# Antibody edits against the RecR Toprim domain

The target is the Toprim domain of recombination protein RecR from Finegoldia magna.

Target sequence: SVITVVEDSMNVISIEKTGEYNGKYHVLGGLLSPRDNIAPQDLNLENLFLRCKKDYVKEVILALSPTTNGDLTTNFIIEVLKNEEYNVKVSRIAMGVP

Starting Fv, numbered sequentially along each chain: VH: QVQLQESGPGLVKPSETLSLTCTVSGFSISSSDNHWVRQAPGKGLEWLGVITPSGYTNYNTPFTSRLTISVDTSKNQFSLKLSSVTAADTAVYYCARGERSAADHWGQGTLVTVSS VL: EIVLTQSPDFQSVTPKEKVTITCRASQSVLDALHWYQQKPDQSPKLLIKHASTLESGIPSRFSGSGSGTDFTLTINSLEAEDAATYYCQQSFLMLGTFGQGTKLEIK

Folding the sequences together gives this model.
């Protein structure tokens, strides 16, 4: 299966409106932010990694903002998936502002 | 051949900043997670923190206000600074490489004593 | 915060016996749990990575099992050289928390 990781539920709506994606979503509820004291435990990251282990996920698509915080969050997720030997393909798409 | 070596002063005065450097060879610090761990005399291992290839740092909760881990990729070194030290910070300090999350290579450790 | 609690804190053991050490995490760490051996005045040495994978060069009498919150290190036939302190460590979410340690001594 395929999971697309997004910042918030509005991103889900935007991607669903394209009609071109049939996979599942994981909503983080935000991005890592040192400035705003948002750490990994403040985001829905534990559930993401549980899903990747339990649900036999083959691909994770990171659809996070191309901002400093979005890049930080993207790299964190990639590093965890690599370091903990998840057997998943990781891809990234940019989520632009309309 | 992977090697890590801690260096820095062995004696630090109370209230000052403890500063250590780990020099690595046989791998690039930009390709692994790099950890600092300490062990007070007669006590267990205490994880201090990590710096990742992308520069993300994560610190053990008691140290978040006093600890800074940084990297100098040009020298293949990473460093620890622990501010406002007390006698409770007396310990052997280790640097370690996190290969796929497990710390598979460790430095030999350096004793730092906090004393007047 | 994830806390790792090892059991027992200390065990005096006879050579050739089977030894079991446990590590319990306060919340799931999946399989991101590693075991180390430390002898006096030495750096820690990795034994088991990701709950059950034996590190290269470690004798096969060492094994690990478990996932989630409950993990076990087993030494199937204790050798005198196995007298040491053993630590579990978790690496979930880029943490590195250690358990308090288990000291094994030879009777």
């Amino acid at each position: 299966s395929v999971i697309t990781v997004v910042e918030d539920s509005m991103n889900v709506i935007s991607i669903e409106k394209t009609g071109e994606y049939n996979g599942k979503y994981h909503v983080l509820g935000g991005l890592l932010s040192p400035r705003d004291n948002i750490a990994p435990q403040d985001l829905n990251l534990e559930n993401l990694f549980l899903r990747c282990k339990k649900d036999y996920v083959k691909e994770v698509i990171l659809a996070l903002s191309p901002t400093t915080n979005g890049d930080l969050t993207t790299n964190f997720i990639i590093e965890v998936l690599k370091n903990e030997e998840y057997n998943v393909k990781v891809s990234r798409i940019a989520m632009g502002v309309p | 051949q992977v090697q890590l070596q801690e260096s820095g002063p062995g004696l630090v005065k109370p209230s000052e900043t403890l500063s250590l450097t780990c020099t690595v060879s046989g791998f690039s610090i930009s390709s692994s997670d790099n950890h600092w761990v300490r062990q007070a005399p007669g006590k267990g291992l205490e994880w201090l923190g990590v710096i990742t290839p992308s520069g993300y740092t994560n610190y053990n909760t008691p140290f978040t206000s006093r600890l800074t881990i940084s990297v100098d990729t040009s020298k293949n070194q990473f460093s620890l600074k622990l501010s406002s030290v007390t006698a409770a910070d007396t310990a052997v300090y280790y640097c370690a490489r996190g290969e796929r999350s497990a710390a598979d290579h460790w430095g030999q450790g350096t004793l730092v004593t906090v004393s007047s | 915060e994830i806390v790792l609690t090892q059991s027992p804190d200390f065990q005096s053991v006879t050579p050739k016996e089977k030894v079991t050490i446990t590590c319990r995490a306060s919340q799931s760490v999946l399989d991101a749990l590693h075991w180390y051996q430390q002898k006096p005045d030495q750096s820690p040495k990795l034994l088991i990575k990701h709950a059950s994978t034996l590190e290269s060069g470690i004798p096969s009498r060492f094994s690990g099992s478990g996932s989630g919150t409950d993990f076990t290190l087993t030494i199937n036939s204790l050798e005198a050289e196995d007298a040491a302190t053993y630590y579990c460590q978790q690496s979930f979410l880029m943490l590195g928390t250690f358990g308090q340690g288990t000291k094994l001594e030879i009777k």

All structures and binding effects described here are predicted by computation, and none has been measured at the bench.

## The heavy-chain loops

The first variant puts leucine in place of heavy Tyr56 and histidine in place of heavy Arg100. The tyrosine lies against target Pro40, Leu72 and Phe76, while the arginine forms a salt bridge with target Glu85. The pair is computed to be strongly unfavorable, and no reliable pose emerges. Losing aromatic surface, positive charge or both could be responsible.

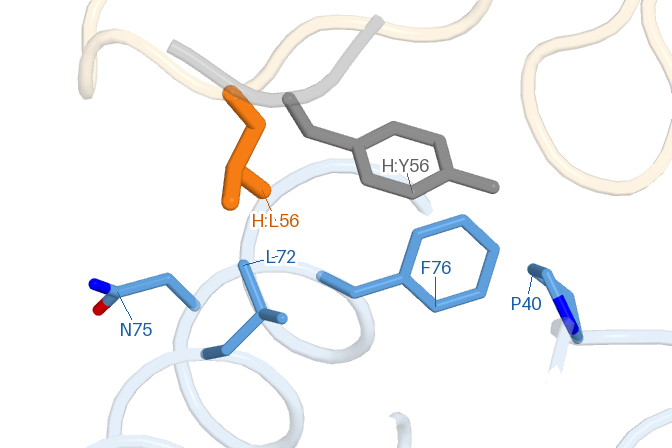
Leucine in place of heavy Tyr56 near target Pro40, Leu72, Asn75 and Phe76, with the old side chain gray, the new one orange and target residues blue. Each close-up shows one of several predicted models, with close polar atoms joined by dashes; the text counts only contacts that most of the models share.

With the starting design still the incumbent, serine goes in place of heavy Pro53, which grazes target Glu79. The edit is computed to be unfavorable. The complex cannot be placed with confidence, so a role for proline in shaping this loop is only a guess.

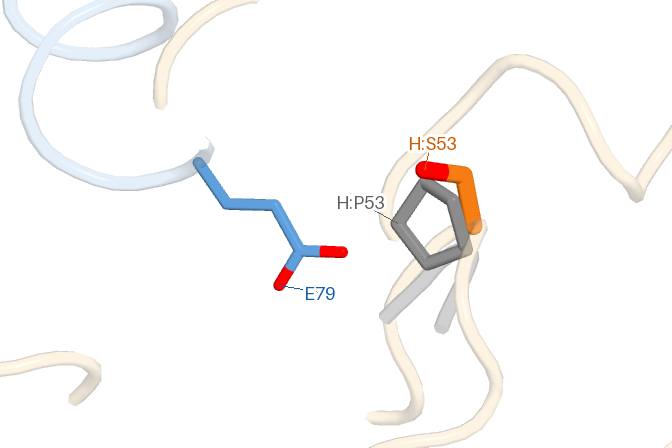
Serine in place of heavy Pro53, laid onto the incumbent's pose beside target Glu79.

Next comes leucine in place of heavy Asn58, which has no consistent contact with the target. This is computed to be strongly favorable and becomes the incumbent. The leucine rests on target Pro40, probably extending the nonpolar patch around heavy Tyr56. Elsewhere, light Gln27 gains a hydrogen bond to target Glu46 and light Leu93 reaches target Leu45, though light Asp31 loses its salt bridge to target Lys53.

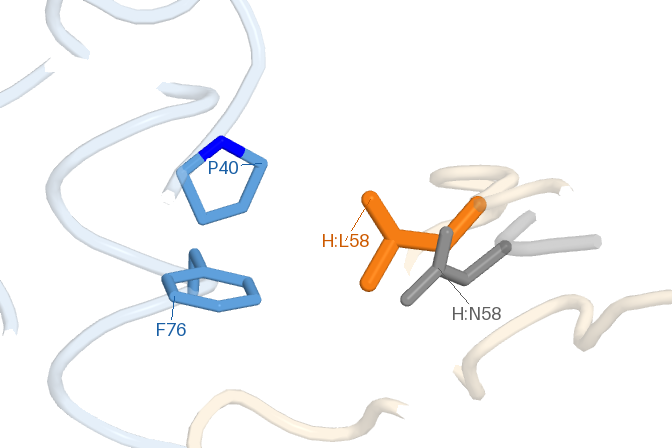
Leucine in place of heavy Asn58, with target Pro40 and Phe76.

## The light-chain loops and their neighbors

Aspartate in place of light Ser91 alters a hydrogen-bond partner of target Glu84. The computed effect is strongly unfavorable, with no dependable pose. The likely cost is exchanging a hydroxyl donor for a negative charge beside a carboxylate.

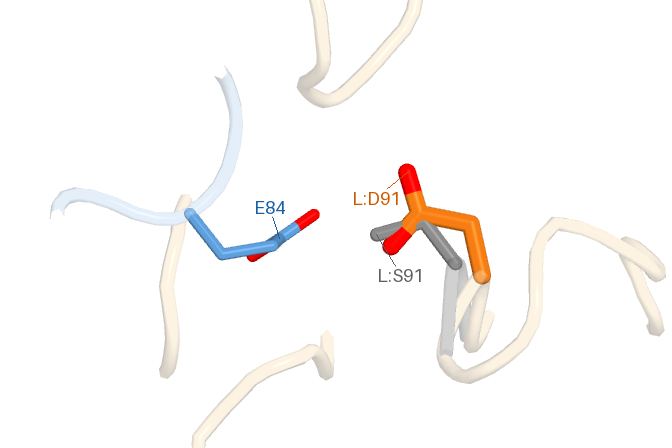
Aspartate in place of light Ser91, laid onto the incumbent's pose beside target Glu84.

Another variant combines that aspartate edit with isoleucine in place of light Leu30, which touches target Leu50. It too is computed to be strongly unfavorable and yields no trustworthy pose. The aspartate is probably enough to explain this.

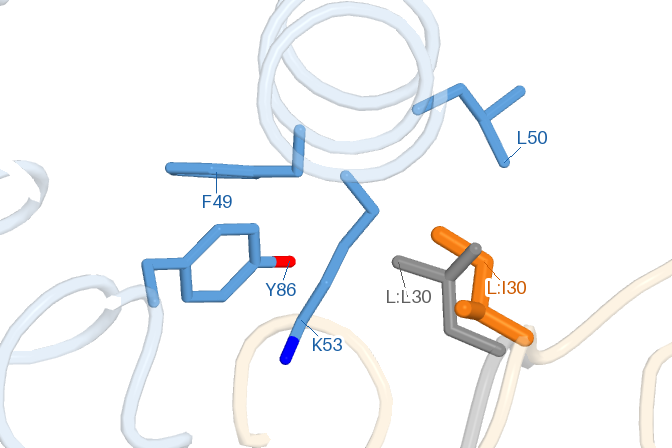
Isoleucine in place of light Leu30, laid onto the incumbent's pose near target Phe49, Leu50, Lys53 and Tyr86.

Leucines now go in place of heavy Glu99, which has no stable target partner, and light Met94, which lies against target Phe76, Glu79 and Val80. Together they are computed to be unfavorable. Light Leu94 keeps the same partners, heavy Leu99 finds none, and light Leu93 trades target Leu45 for Phe76. These contacts offer no clear explanation.

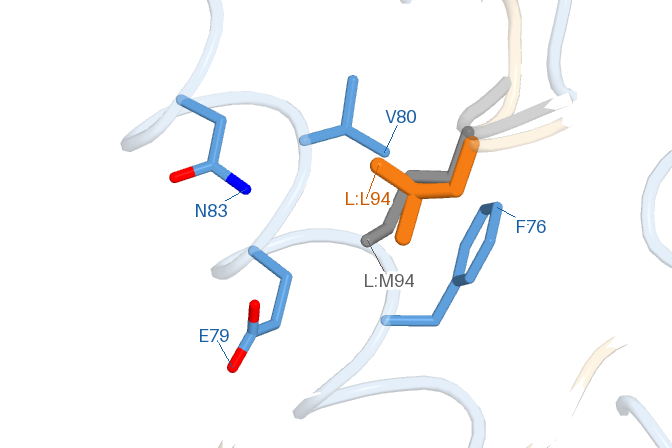
Leucine in place of light Met94, with target Phe76, Glu79, Val80 and Asn83.

Histidine in place of light Leu95 changes a side chain that leans on target Gln41. The result is computed to be unfavorable. Histidine makes no lasting target contact, and the lost packing may outweigh the return of the salt bridge between light Asp31 and target Lys53.

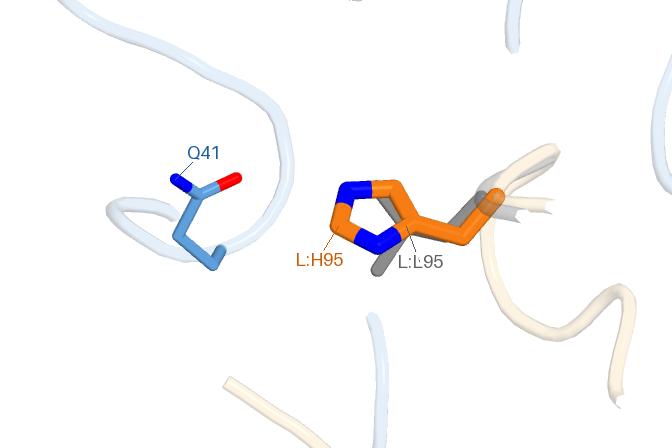
Histidine in place of light Leu95, with target Gln41.

Isoleucine in place of light Leu30, the neighbor of target Leu50, now appears alone. It is computed to be essentially neutral and is not kept. Isoleucine holds on to target Leu50 and also meets Lys53, suggesting that either branched shape fits. This strengthens the case that aspartate caused the trouble in the earlier pair.

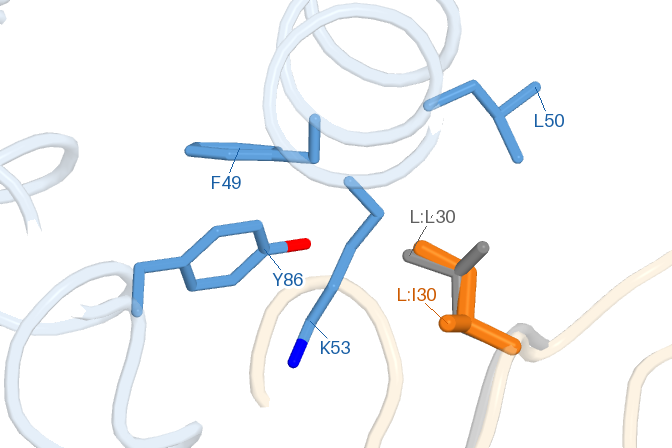
Isoleucine in place of light Leu30, with target Phe49, Leu50, Lys53 and Tyr86.

## Target Asn83 and the surrounding surface

The next variant puts leucine in place of heavy Asp33, glycine in place of heavy Ser101, aspartate in place of light Ser91 and leucine in place of light Met94. Heavy Asp33 hydrogen-bonds to target Asn83 but sits near the like charge of target Glu79. Both serines bond to target Glu84, and the methionine covers target Phe76, Glu79 and Val80. The set is computed to be favorable, and all four edits enter the incumbent.

The new residues converge on target Asn83. Heavy Leu33 and light Leu94 pack against it, while light Asp91 and the backbone of heavy Gly101 hydrogen-bond to it. Light Asp31 also regains target Lys53. Light Asp91 sits close to target Glu84, but its new bond and the removal of heavy Asp33's charge may make that tolerable. No single edit can be credited from this comparison.

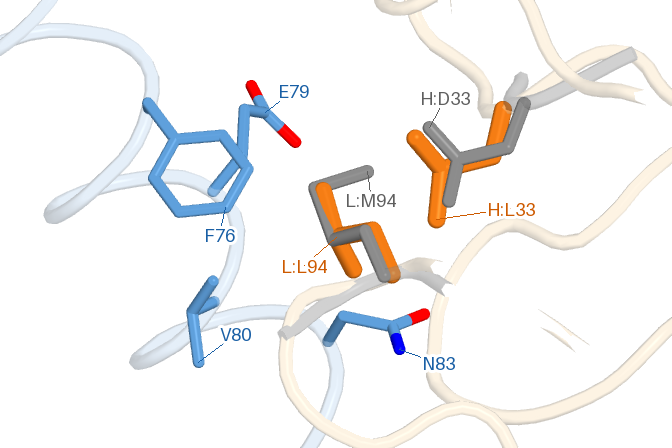
Leucines in place of light Met94 and heavy Asp33, with target Phe76, Glu79, Val80 and Asn83.

Tyrosine in place of light Leu30 comes with valine in place of light Leu94. The former leucine touches target Phe49 and Leu50, the latter target Phe76, Val80 and Asn83. This variant is computed to be strongly unfavorable, and its pose is unresolved. Tyrosine may be too bulky, or valine too short.

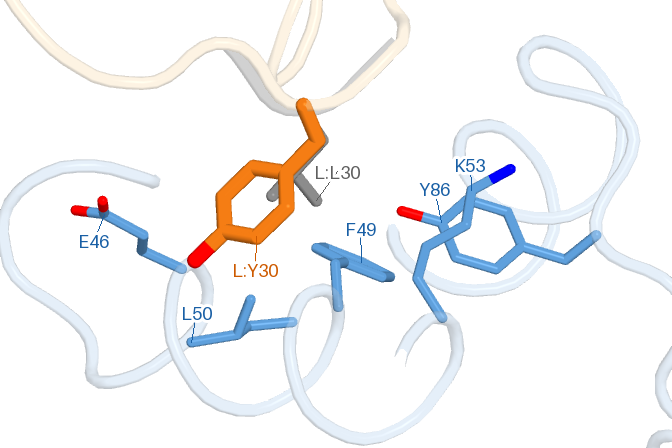
Tyrosine in place of light Leu30, laid onto the incumbent's pose near target Glu46, Phe49, Leu50, Lys53 and Tyr86.

On the heavy chain, aspartate goes in place of Ser31, tryptophan in place of Asn34, leucine in place of Glu99 and phenylalanine in place of Ala103. The serine brushes target Lys82, and the others have no persistent target contact. The computed outcome is strongly unfavorable. Of the new residues, only heavy Leu99 skims the target, at Asn83. Heavy Gly101 loses its bond to the target Asn83 backbone, and light Asp31 loses its salt bridge. The large rings may disturb the loops from within the antibody.

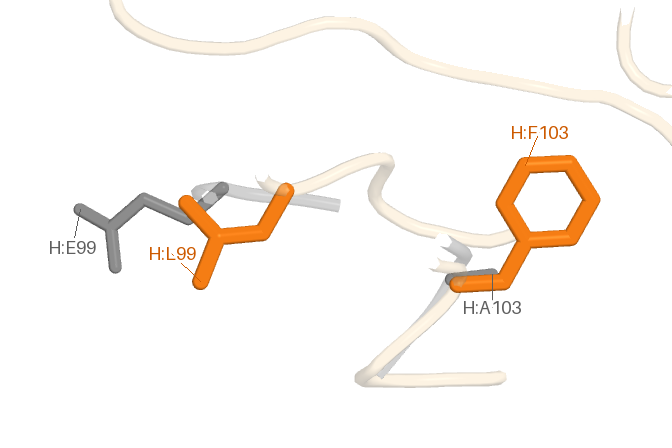
Leucine in place of heavy Glu99 and phenylalanine in place of heavy Ala103, with the old binder laid onto the new pose and no target residue near enough to draw.

Serine in place of heavy Pro53 returns, now with the proline seated against target Glu79. This time it is computed to make little difference, and proline stays. The serine hydrogen-bonds to target Glu79 through both backbone and side chain. That may offset losing the ring here, although the earlier result suggests the trade depends on its surroundings.

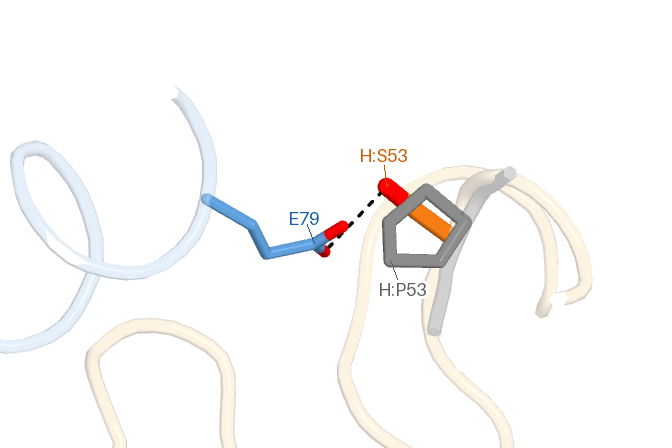
Serine in place of heavy Pro53, with target Glu79.

## The patch around target Pro40

Arginine in place of heavy Leu58 is paired with valine in place of light Leu93. Both leucines contact target Pro40, and the light one also meets target Phe49. The combination is computed to be strongly unfavorable. Arginine still touches target Pro40 and bonds to Gln41, while valine lies against target Phe49 and Phe76. However, the pose shifts and heavy Gly101 loses its bonds to target Asn83, so packing here may help align the rest of the interface.

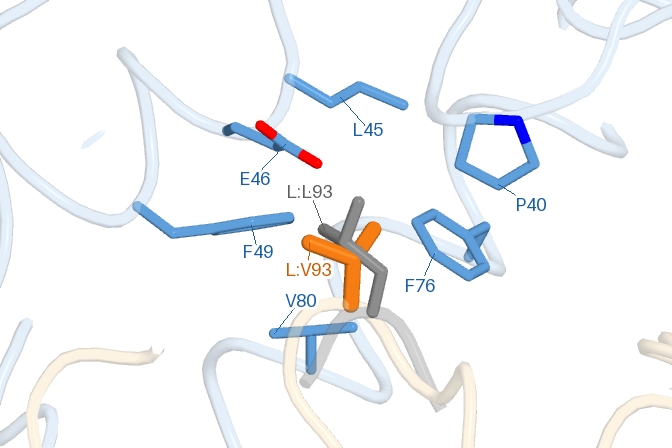
Valine in place of light Leu93, with target Pro40, Leu45, Glu46, Phe49, Phe76 and Val80.

## The CDR-H3 loop

Serine in place of heavy Gly101 restores the starting residue where the backbone now bonds to target Asn83. The reversal is computed to be unfavorable. Those bonds disappear, and serine finds no steady partner. This isolates a contribution from glycine, probably because having no side chain lets the backbone approach closely.

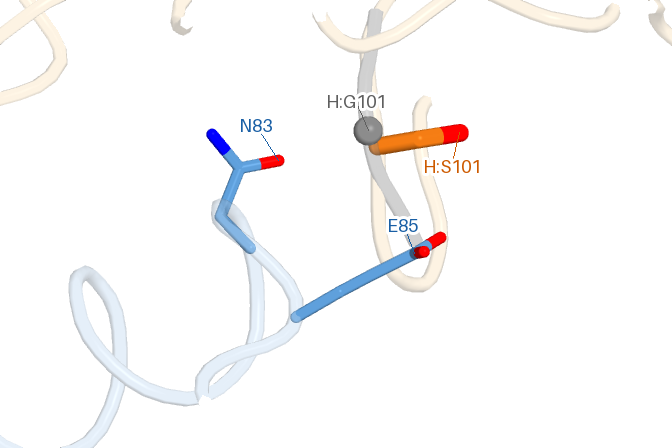
Serine in place of heavy Gly101, with target Asn83 and Glu85.

Leucine in place of heavy Glu99 is then combined with glycine in place of heavy Ala102. Neither old residue holds a target contact. The pair is computed to be favorable and is carried forward. The leucine only grazes target Lys82 and Asn83, and the glycine gains no partner, so contacts explain little. Less negative charge near an acidic surface, or a more pliable loop, might help. Heavy Leu99 also appears in two unfavorable variants, so any benefit from it may depend on context.

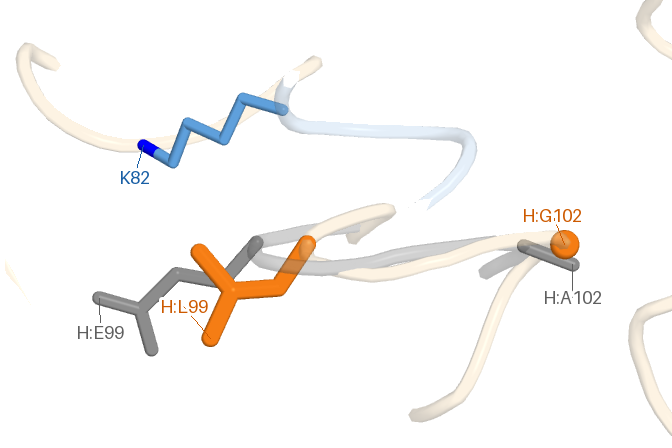
Leucine in place of heavy Glu99 and glycine in place of heavy Ala102, with target Lys82.

## The whole interface

This last incumbent is the best design, computed to be strongly favorable relative to the start, with a confidently modelled interface. It carries heavy Leu33, Leu58, Leu99, Gly101 and Gly102, together with light Asp91 and Leu94.

Final sequences: VH: QVQLQESGPGLVKPSETLSLTCTVSGFSISSSLNHWVRQAPGKGLEWLGVITPSGYTLYNTPFTSRLTISVDTSKNQFSLKLSSVTAADTAVYYCARGLRGGADHWGQGTLVTVSS VL: EIVLTQSPDFQSVTPKEKVTITCRASQSVLDALHWYQQKPDQSPKLLIKHASTLESGIPSRFSGSGSGTDFTLTINSLEAEDAATYYCQQDFLLLGTFGQGTKLEIK

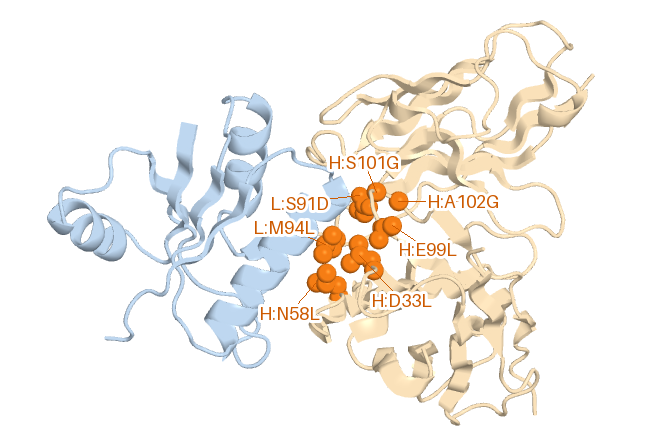
The final complex, with the target pale blue, the binder pale orange and side chains that differ from the start as orange spheres.

The predictions favor nonpolar cover over target Pro40, Phe49, Leu50, Phe76 and Val80. Aromatic heavy Tyr56 and light Phe92 supply it, along with leucines at heavy 58 and light 30, 93 and 94. Heavy Leu58 has the clearest individual support. Light 30 also accepts isoleucine, and light 95 prefers leucine to histidine.

They also favor enclosing target Asn83, with glycine at heavy 101 for backbone hydrogen bonds and leucines at heavy 33 and light 94 alongside. Complementary charges border these patches, as light Asp31 pairs with target Lys53 and light Lys49 with target Glu85.

The predictions argue against aspartate at light 91 without the accompanying edits around target Asn83. Less certainly, since these edits come in groups, they disfavor replacing heavy Tyr56 or Arg100, putting arginine at heavy 58, shortening light 93 or 94 to valine, and adding large rings at light 30 or heavy 34 and 103.